The starting design was a 92-residue minibinder with two helices, set against ribosome-binding factor A from Nitrosomonadales.

Target sequence: MPKDFSRSLRVADQIQRELADLLRHEIKDPRLDQITITAVEVTRDYAYAKVFYTTLGESEKITLVEKGLEKAIGFIRSSLSKRMQLRVVPQLIFVYDKSVEHGAYMSKLIDEAVAQENKNET

Starting binder sequence: SKKIKKKIRKQLRIFLKILRIYMNLQEKLKKRIKKIQEKIRKAREEGEDDDELYKLLRRERNFRRFLGIVNDISEKYAKSVRRLLKALREQQ

A model of the two together, with the target as the first chain:
């Protein structure tokens, strides 16, 4: 039955929406002003939520973001609990989203594979 | 408020940048797969040996797997863009 899969996707979607709103409206820490939540994945047992984020600046500011998230995590979990009416909020694991770098690398690999082909391609 | 709209627009620019990268990857992979499919069709029509056909089929399968991954990532970011556009409308 895909019902459990669908529920975890709905919970992940709701966490993403509520967390993004919380960061926009209720978090004043300047270290967290520039982050954007890009995805949330919730484990099937709902114990953990992997929260992907990116910054508008350089990846070198990831350490500052990590410190800001550590300071804010208690408030974030408490606020999510209230907003989502969850008795148990998944433990949040914040992960820097490398999708831009990964996409560029994949594009380069495809271009190199095409260039190495010794066939009638134009 | 004005500040919230500004934050949403910044977030939207980030998601659109990421989505554009992956949509471009989608197009590259689709084009490559179509070329391989044409070669497979011609190989079957001309009775090419099984070794050549097998190599082409393996290459097509590999690119289709990559396309599957890229499609999943693209849909994730497309959903995020739709969510941000809705949030921006609700701030008006």
């Amino acid at each position: 039955m895909p019902k459990d899969f669908s529920r975890s996707l709905r919970v992940a979607d709701q966490i993403q929406r509520e967390l993004a709103d919380l960061l926009r409206h209720e978090i004043k820490d300047p270290r967290l002003d520039q982050i954007t939540i890009t995805a949330v994945e919730v484990t099937r047992d709902y114990a953990y939520a992997k929260v992907f984020y990116t910054t508008l600046g350089e990846s070198e500011k990831i350490t500052l973001v990590e410190k800001g998230l550590e300071k804010a995590i208690g408030f974030i979990r408490s606020s999510l609990s209230k907003r989502m009416q969850l008795r148990v909020v998944p433990q949040l694991i914040f992960v820097y989203d490398k999708s831009v770098e990964h996409g560029a690398y994949m594009s380069k690999l495809i271009d190199e594979a095409v260039a190495q082909e010794n066939k009638n391609e134009t | 408020s004005k500040k919230i709209k500004k934050k949403i627009r910044k977030q939207l620019r980030i998601f659109l940048k990421i989505l554009r990268i992956y949509m471009n990857l989608q197009e590259k992979l689709k084009k490559r797969i179509k070329k391989i499919q044409e070669k497979i069709r011609k190989a079957r029509e001309e009775g090419e040996d099984d070794d050549e056909l097998y190599k082409l089929l393996r290459r097509e399968r590999n690119f289709r797997r990559f396309l599957g991954i890229v499609n999943d990532i693209s849909e994730k970011y497309a959903k995020s863009v739709r969510r941000l556009l809705k949030a921006l409308r609700e701030q008006q």

Its first helix ran from target Arg24, across the strand carrying Thr36 and Thr38, and along the target helix spanning Ser99 to Glu121. Its second helix added contacts with target residues including Asp13, Gln16 and Asp97. All structures were modelled, and every change in binding was judged from a computed assessment of the interface, with nothing measured.

The starting design served as the initial template. The first variant changed binder glutamine 11 to aspartate and tyrosine 77 to lysine. Gln11 had hydrogen-bonded to target Arg24 and touched Thr36, while Tyr77 had rested on target Thr38 and bonded to Asp97 and Ser99. Predicted binding was weaker, and the binder could not be placed reliably. Shorter reach at position 11 or loss of the ring could have been responsible.

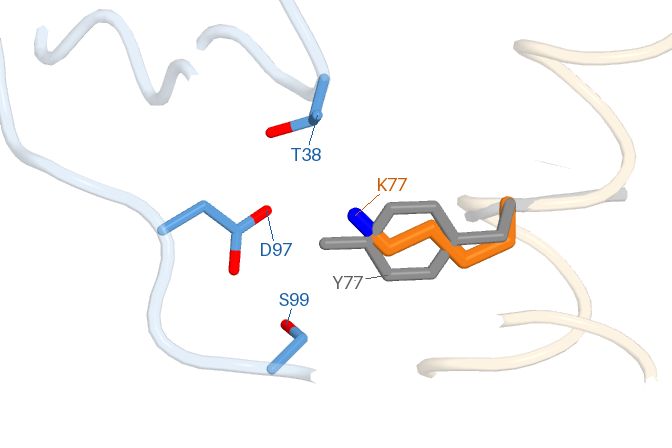
Tyrosine 77 to lysine, overlaid on the template pose near target Thr38, Asp97 and Ser99, with the old side chain gray, the new one orange and target residues blue. Only one of the repeated predictions is pictured each time, with dashes for its possible hydrogen bonds; the text goes by what most predictions agree on, which may be fewer bonds.

Next came lysine 39 to histidine with arginine 83 to asparagine. Lys39 had formed a salt bridge with target Glu121. Arg83 had paired with target Asp13 and bonded to Gln16, close to the like-charged Arg17. Predicted affinity decreased. The pose was uncertain, though losing the charge facing Asp13 was a plausible cost.

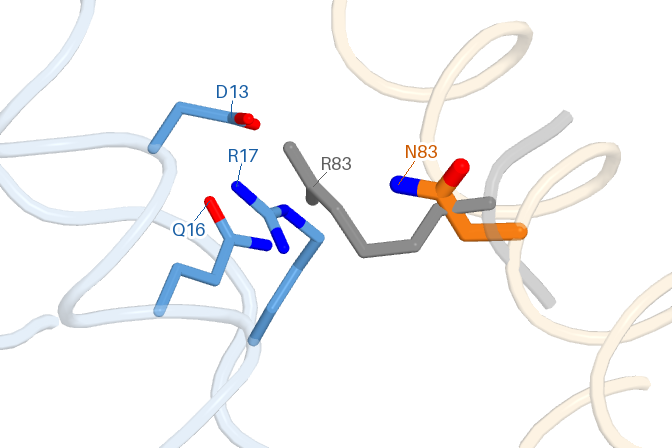
Arginine 83 to asparagine, with target Asp13, Gln16 and Arg17.

Lysine 10 to leucine was paired with arginine 65 to glutamate. Lys10 had leaned on target Leu56, whereas Arg65 had no consistent partner. This was a poorer predicted binder, with no dependable pose, and the contacts did not explain why.

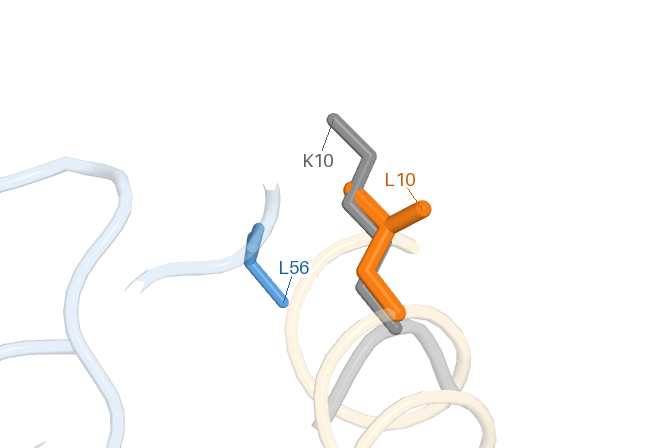
Lysine 10 to leucine, beside target Leu56.

Another variant combined leucine 29 to phenylalanine with lysine 39 to alanine, replacing the residues that met target Ile110 and Glu121, respectively. Predicted binding weakened and the placement became unclear. The ring may have fitted poorly against Ile110, although alanine also ruled out a salt bridge.

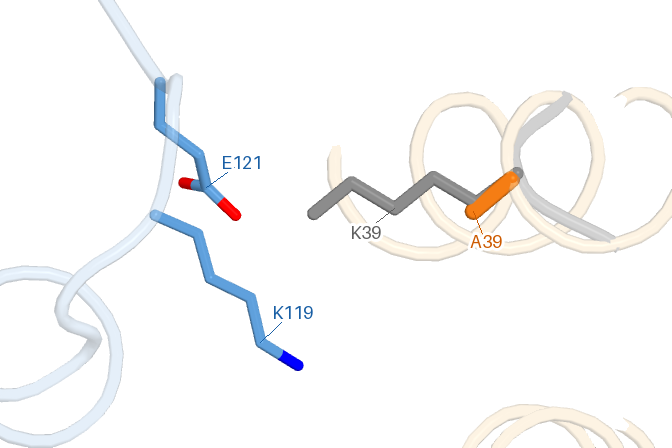
Lysine 39 to alanine, overlaid on the template pose near target Lys119 and Glu121.

On the second helix, lysine 76 to arginine accompanied tyrosine 77 to tryptophan. Lys76 had only grazed target Thr38 and Ala39, while Tyr77 had bonded to target Asp97 and Ser99. Predicted affinity fell, and no reliable arrangement emerged. Tryptophan is bulkier and lacks tyrosine's hydroxyl, so it may have suited this polar site less well.

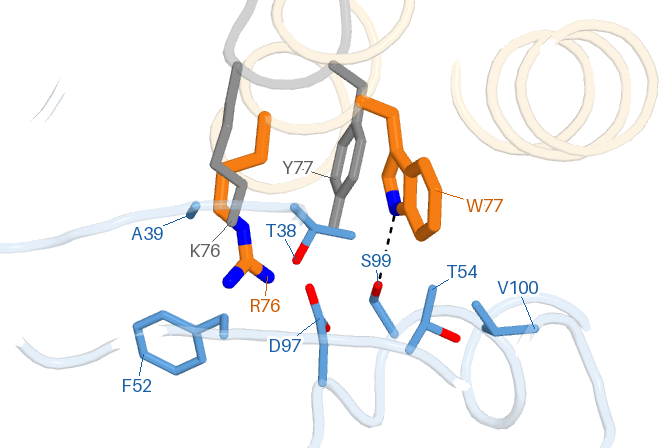
Tyrosine 77 to tryptophan and lysine 76 to arginine, near target Thr38, Ala39, Asp97 and Ser99.

On the first helix, isoleucine 4 to valine accompanied glutamine 11 to glutamate. Ile4 had lain against target Arg24 and His25, and Gln11 had hydrogen-bonded to that same arginine. The result was a better predicted binder and became the template. Val4 kept the His25 contact, while Glu11 formed a salt bridge with Arg24 and still touched target Thr36. Binder Ile14 gained a contact with target Thr54, though some others lapsed, including the bond from binder Arg83 to Gln16. The new charge pair seemed the likeliest benefit, but neither substitution was tested alone.

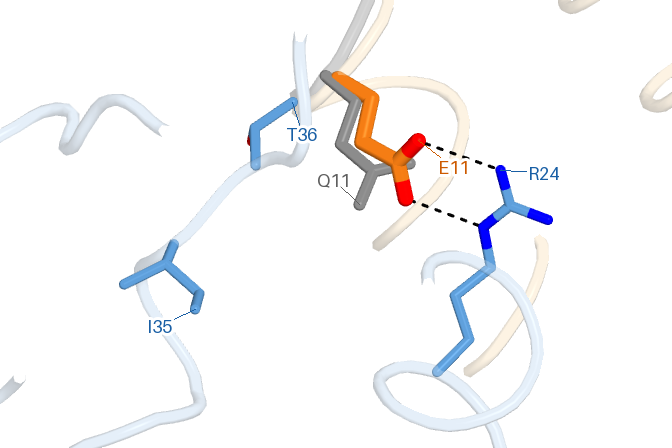
Glutamine 11 to glutamate, with target Arg24, Ile35 and Thr36.

Lysine 7 to aspartate and glutamate 11 to asparagine followed. Lys7 had bonded to the backbone of target Arg24 and paired with Asp33, while Glu11 had engaged the Arg24 side chain. Predicted binding was far weaker, with no trustworthy pose. The variant removed both charge pairs and may have introduced repulsion with Asp33.

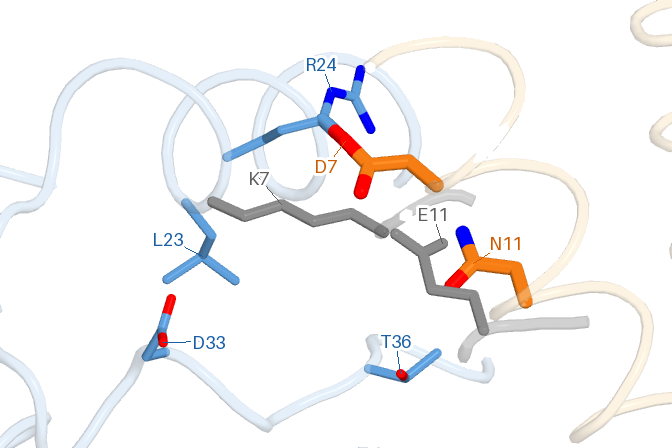
Lysine 7 to aspartate and glutamate 11 to asparagine, with target Leu23, Arg24, Asp33 and Thr36.

Lysine 10 to valine was tried with lysine 28 to isoleucine. Lys10 had touched target Leu56, and Lys28 had bonded to target Ser107, lain along Ile110 and paired with Asp111. Predicted affinity decreased. The binder adopted a different pose in which neither new residue held a consistent contact. Short, branched side chains probably could not replace lysine's long stem and charged tip.

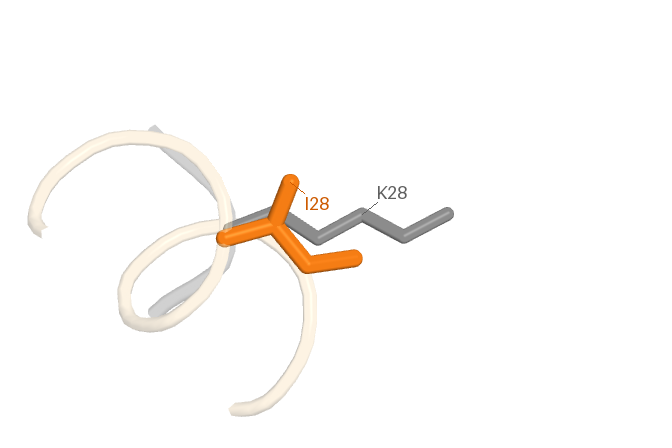
Lysine 28 to isoleucine, with the template overlaid on the variant's pose and no target residue near enough to draw.

Lysine 39 to leucine and arginine 83 to glycine replaced the salt-bridge partners of target Glu121 and Asp13. The variant was a poorer predicted binder whose position was unresolved. Besides removing a charge, glycine may have loosened the second helix.

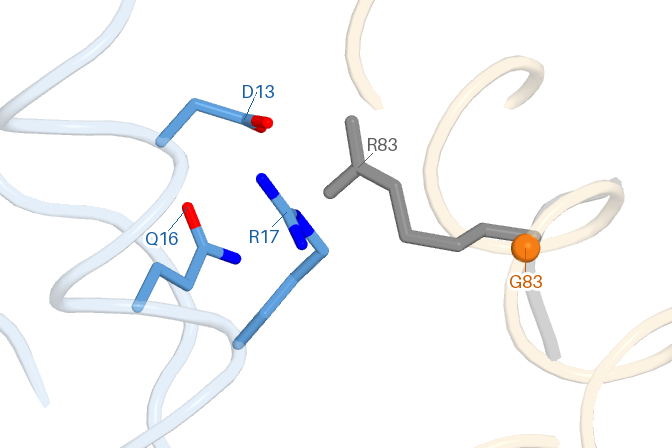
Arginine 83 to glycine, overlaid on the template pose near target Asp13, Gln16 and Arg17.

The next pair was lysine 28 to leucine and tyrosine 77 to asparagine. Lys28 had engaged target Ser107, Ile110 and Asp111, and Tyr77 had reached target Asp97 and Ser99. Predicted binding was weaker, without a settled pose. Leucine could not supply lysine's polar bonds, and asparagine was probably too short to reproduce tyrosine's.

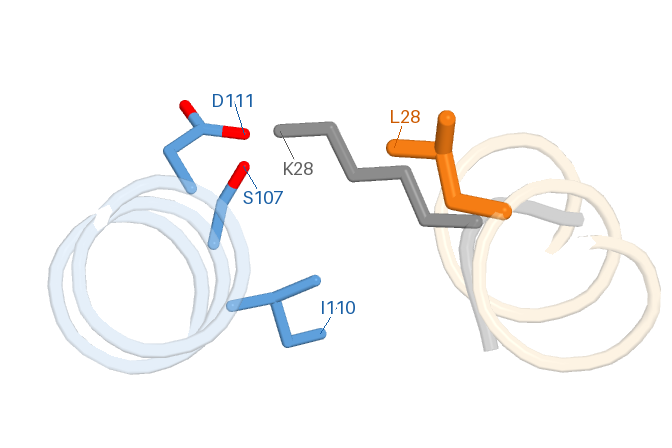
Lysine 28 to leucine, overlaid on the template pose near target Ser107, Ile110 and Asp111.

Phenylalanine 15 to methionine came with lysine 39 to arginine. Phe15 had covered target Thr36 and Thr38, and Lys39 had paired with target Glu121. Predicted affinity was essentially unchanged, so the template stayed. Met15 retained only Thr38, Arg39 had no regular partner, and binder Tyr22 lost its bond to the target Gly103 backbone. This suggested that the Glu121 bridge was dispensable.

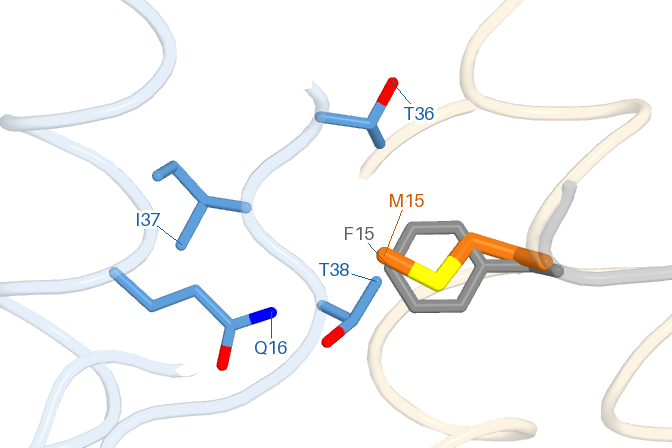
Phenylalanine 15 to methionine, with target Gln16, Thr36, Ile37 and Thr38.

Glutamate 11 to aspartate was combined with leucine 29 to arginine. Glu11 had bridged to target Arg24, and Leu29 had sat against target Ile110. Predicted affinity dropped sharply, and the binder had no clear placement. Aspartate may have fallen short of Arg24 despite keeping the charge, while arginine may have disrupted a hydrophobic contact.

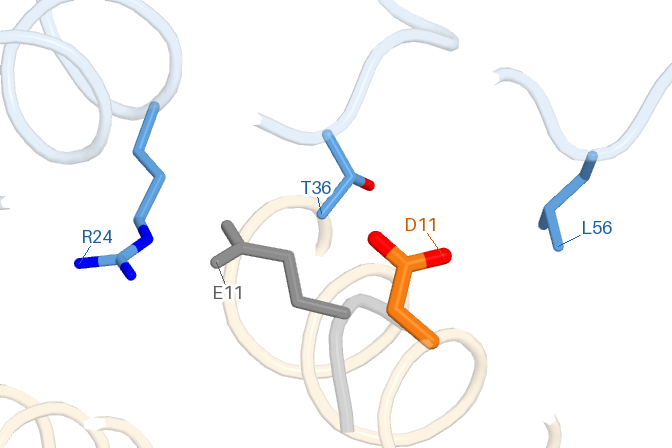
Glutamate 11 to aspartate, overlaid on the template pose near target Arg24, Thr36 and Leu56.

Lysine 76 to arginine was then paired with serine 80 to asparagine. The old residues had only brushed target Ala39 and Gln16, respectively. Predicted binding was stronger, and this variant became the template. Arg76 settled against Ala39, and Asn80 hydrogen-bonded to Gln16 and the target Thr38 backbone. Elsewhere, binder Ile18 regained its contact with target Val100, and binder Lys35 replaced Lys39 opposite Glu121. Asparagine's longer reach plausibly helped, though Arg76 may have contributed. Its presence here also pointed to Trp77 as the earlier liability.

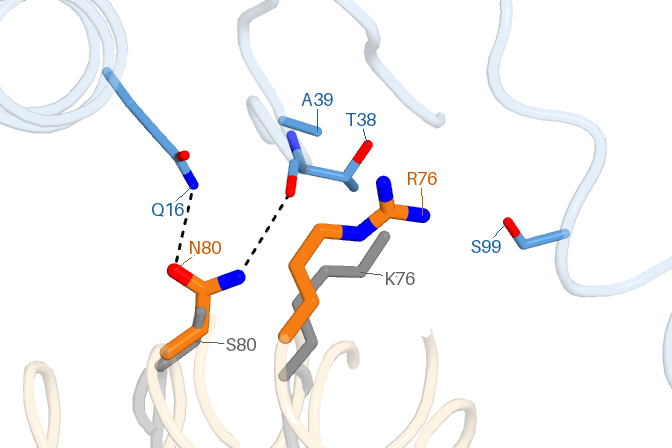
Lysine 76 to arginine and serine 80 to asparagine, with target Gln16, Thr38, Ala39 and Ser99.

Phenylalanine 15 to histidine was tried alongside isoleucine 73 to methionine. Phe15 had rested on target Thr36 and Thr38, while Ile73 had no persistent contact. Predicted affinity increased greatly, and both substitutions entered the template. His15 preserved the packing and added a hydrogen bond to Thr36, whereas Met73 only skimmed target Ser99. Binder Glu11 also bonded to Thr36, binder Lys7 traded target Asp33 for the Ile35 backbone, and binder Arg59 paired with target Glu117. A polar ring probably suited the threonine hydroxyls, although its effect was not isolated.

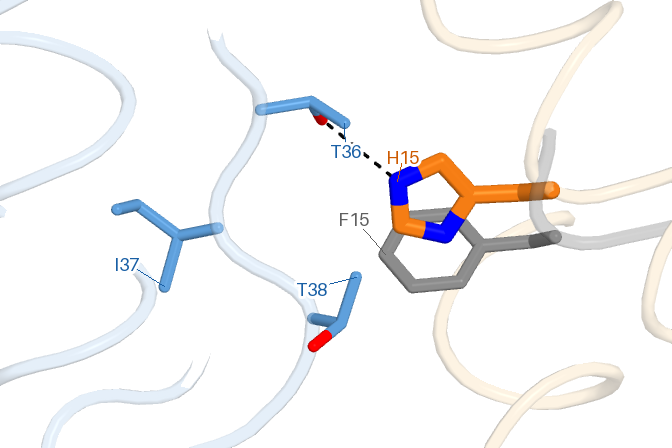
Phenylalanine 15 to histidine, with target Thr36, Ile37 and Thr38.

Histidine 15 to leucine and lysine 28 to arginine came next. His15 had engaged target Thr36 and Thr38, and Lys28 had met target Ser107, Ile110 and Asp111. This made a poorer predicted binder. Leu15 hardly reached the threonines, and Arg28 kept the polar bonds but lost Ile110. The missing Thr36 hydrogen bond and looser packing were likely causes.

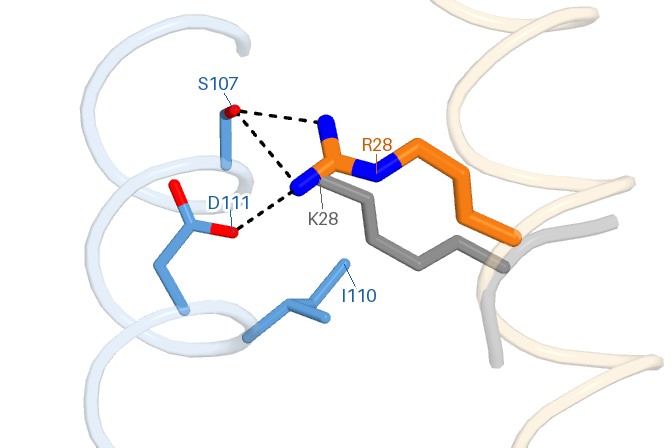
Lysine 28 to arginine, with target Ser107, Ile110 and Asp111.

Glutamate 11 to lysine was paired with leucine 25 to phenylalanine. Glu11 had contacted target Arg24, Thr36 and Leu56, and Leu25 had nestled against target Gly103, Met106 and Ser107. Predicted binding was much weaker, leaving the pose undetermined. Lysine probably repelled Arg24, and the ring may have crowded the target helix.

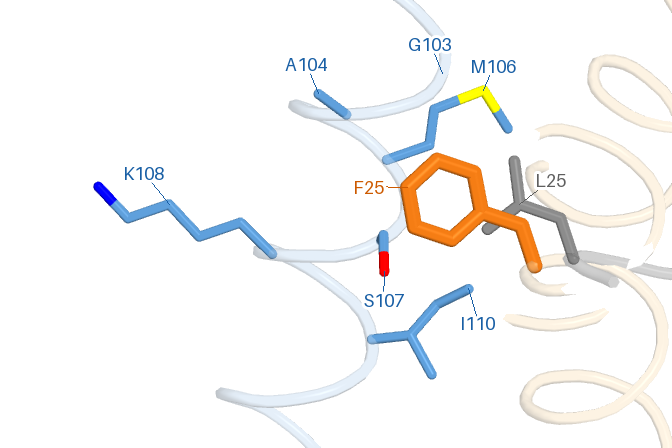
Leucine 25 to phenylalanine, overlaid on the template pose near target Gly103, Met106, Ser107 and Ile110.

The best design overall carried Val4, Glu11, His15, Met73, Arg76 and Asn80. It was a far better predicted binder than the start, with a confidently modelled interface.

Final binder sequence: SKKVKKKIRKELRIHLKILRIYMNLQEKLKKRIKKIQEKIRKAREEGEDDDELYKLLRRERNFRRFLGIVNDMSERYAKNVRRLLKALREQQ

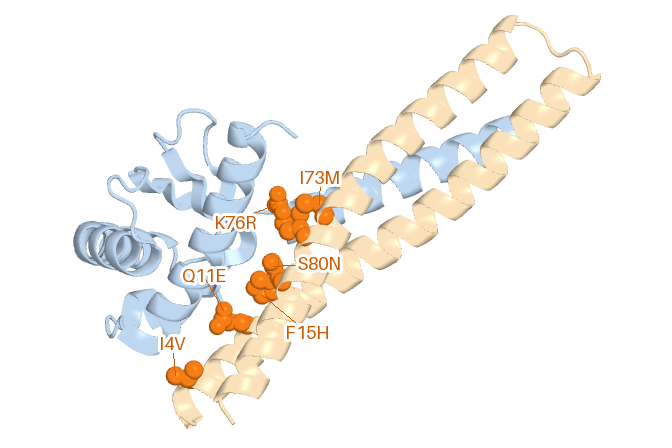
The final complex, with the target pale blue, the binder pale orange and side chains differing from the start as orange spheres.

Since substitutions came in pairs, the preferences at single positions remained inferences. The predictions favored a polar network around target Arg24 and the strand from Thr36 to Thr38. On the binder, that meant lysine at 7, a long acidic side chain at 11, a hydrogen-bonding ring at 15 and an amide at 80. They also favored keeping Tyr77 opposite target Asp97 and Ser99, and Arg83 opposite target Asp13. Along the target helix, the best models retained leucines at binder positions 25 and 29, with Lys28 reaching target Ser107 and Asp111, while the outlying bridge from Lys39 appeared to matter little. The predictions argued against a shorter or positive side chain at 11, an acid at 7, a purely hydrophobic residue at 15 or 28, rings at 25 or 29, a positive charge at 29, and each replacement tried for Tyr77.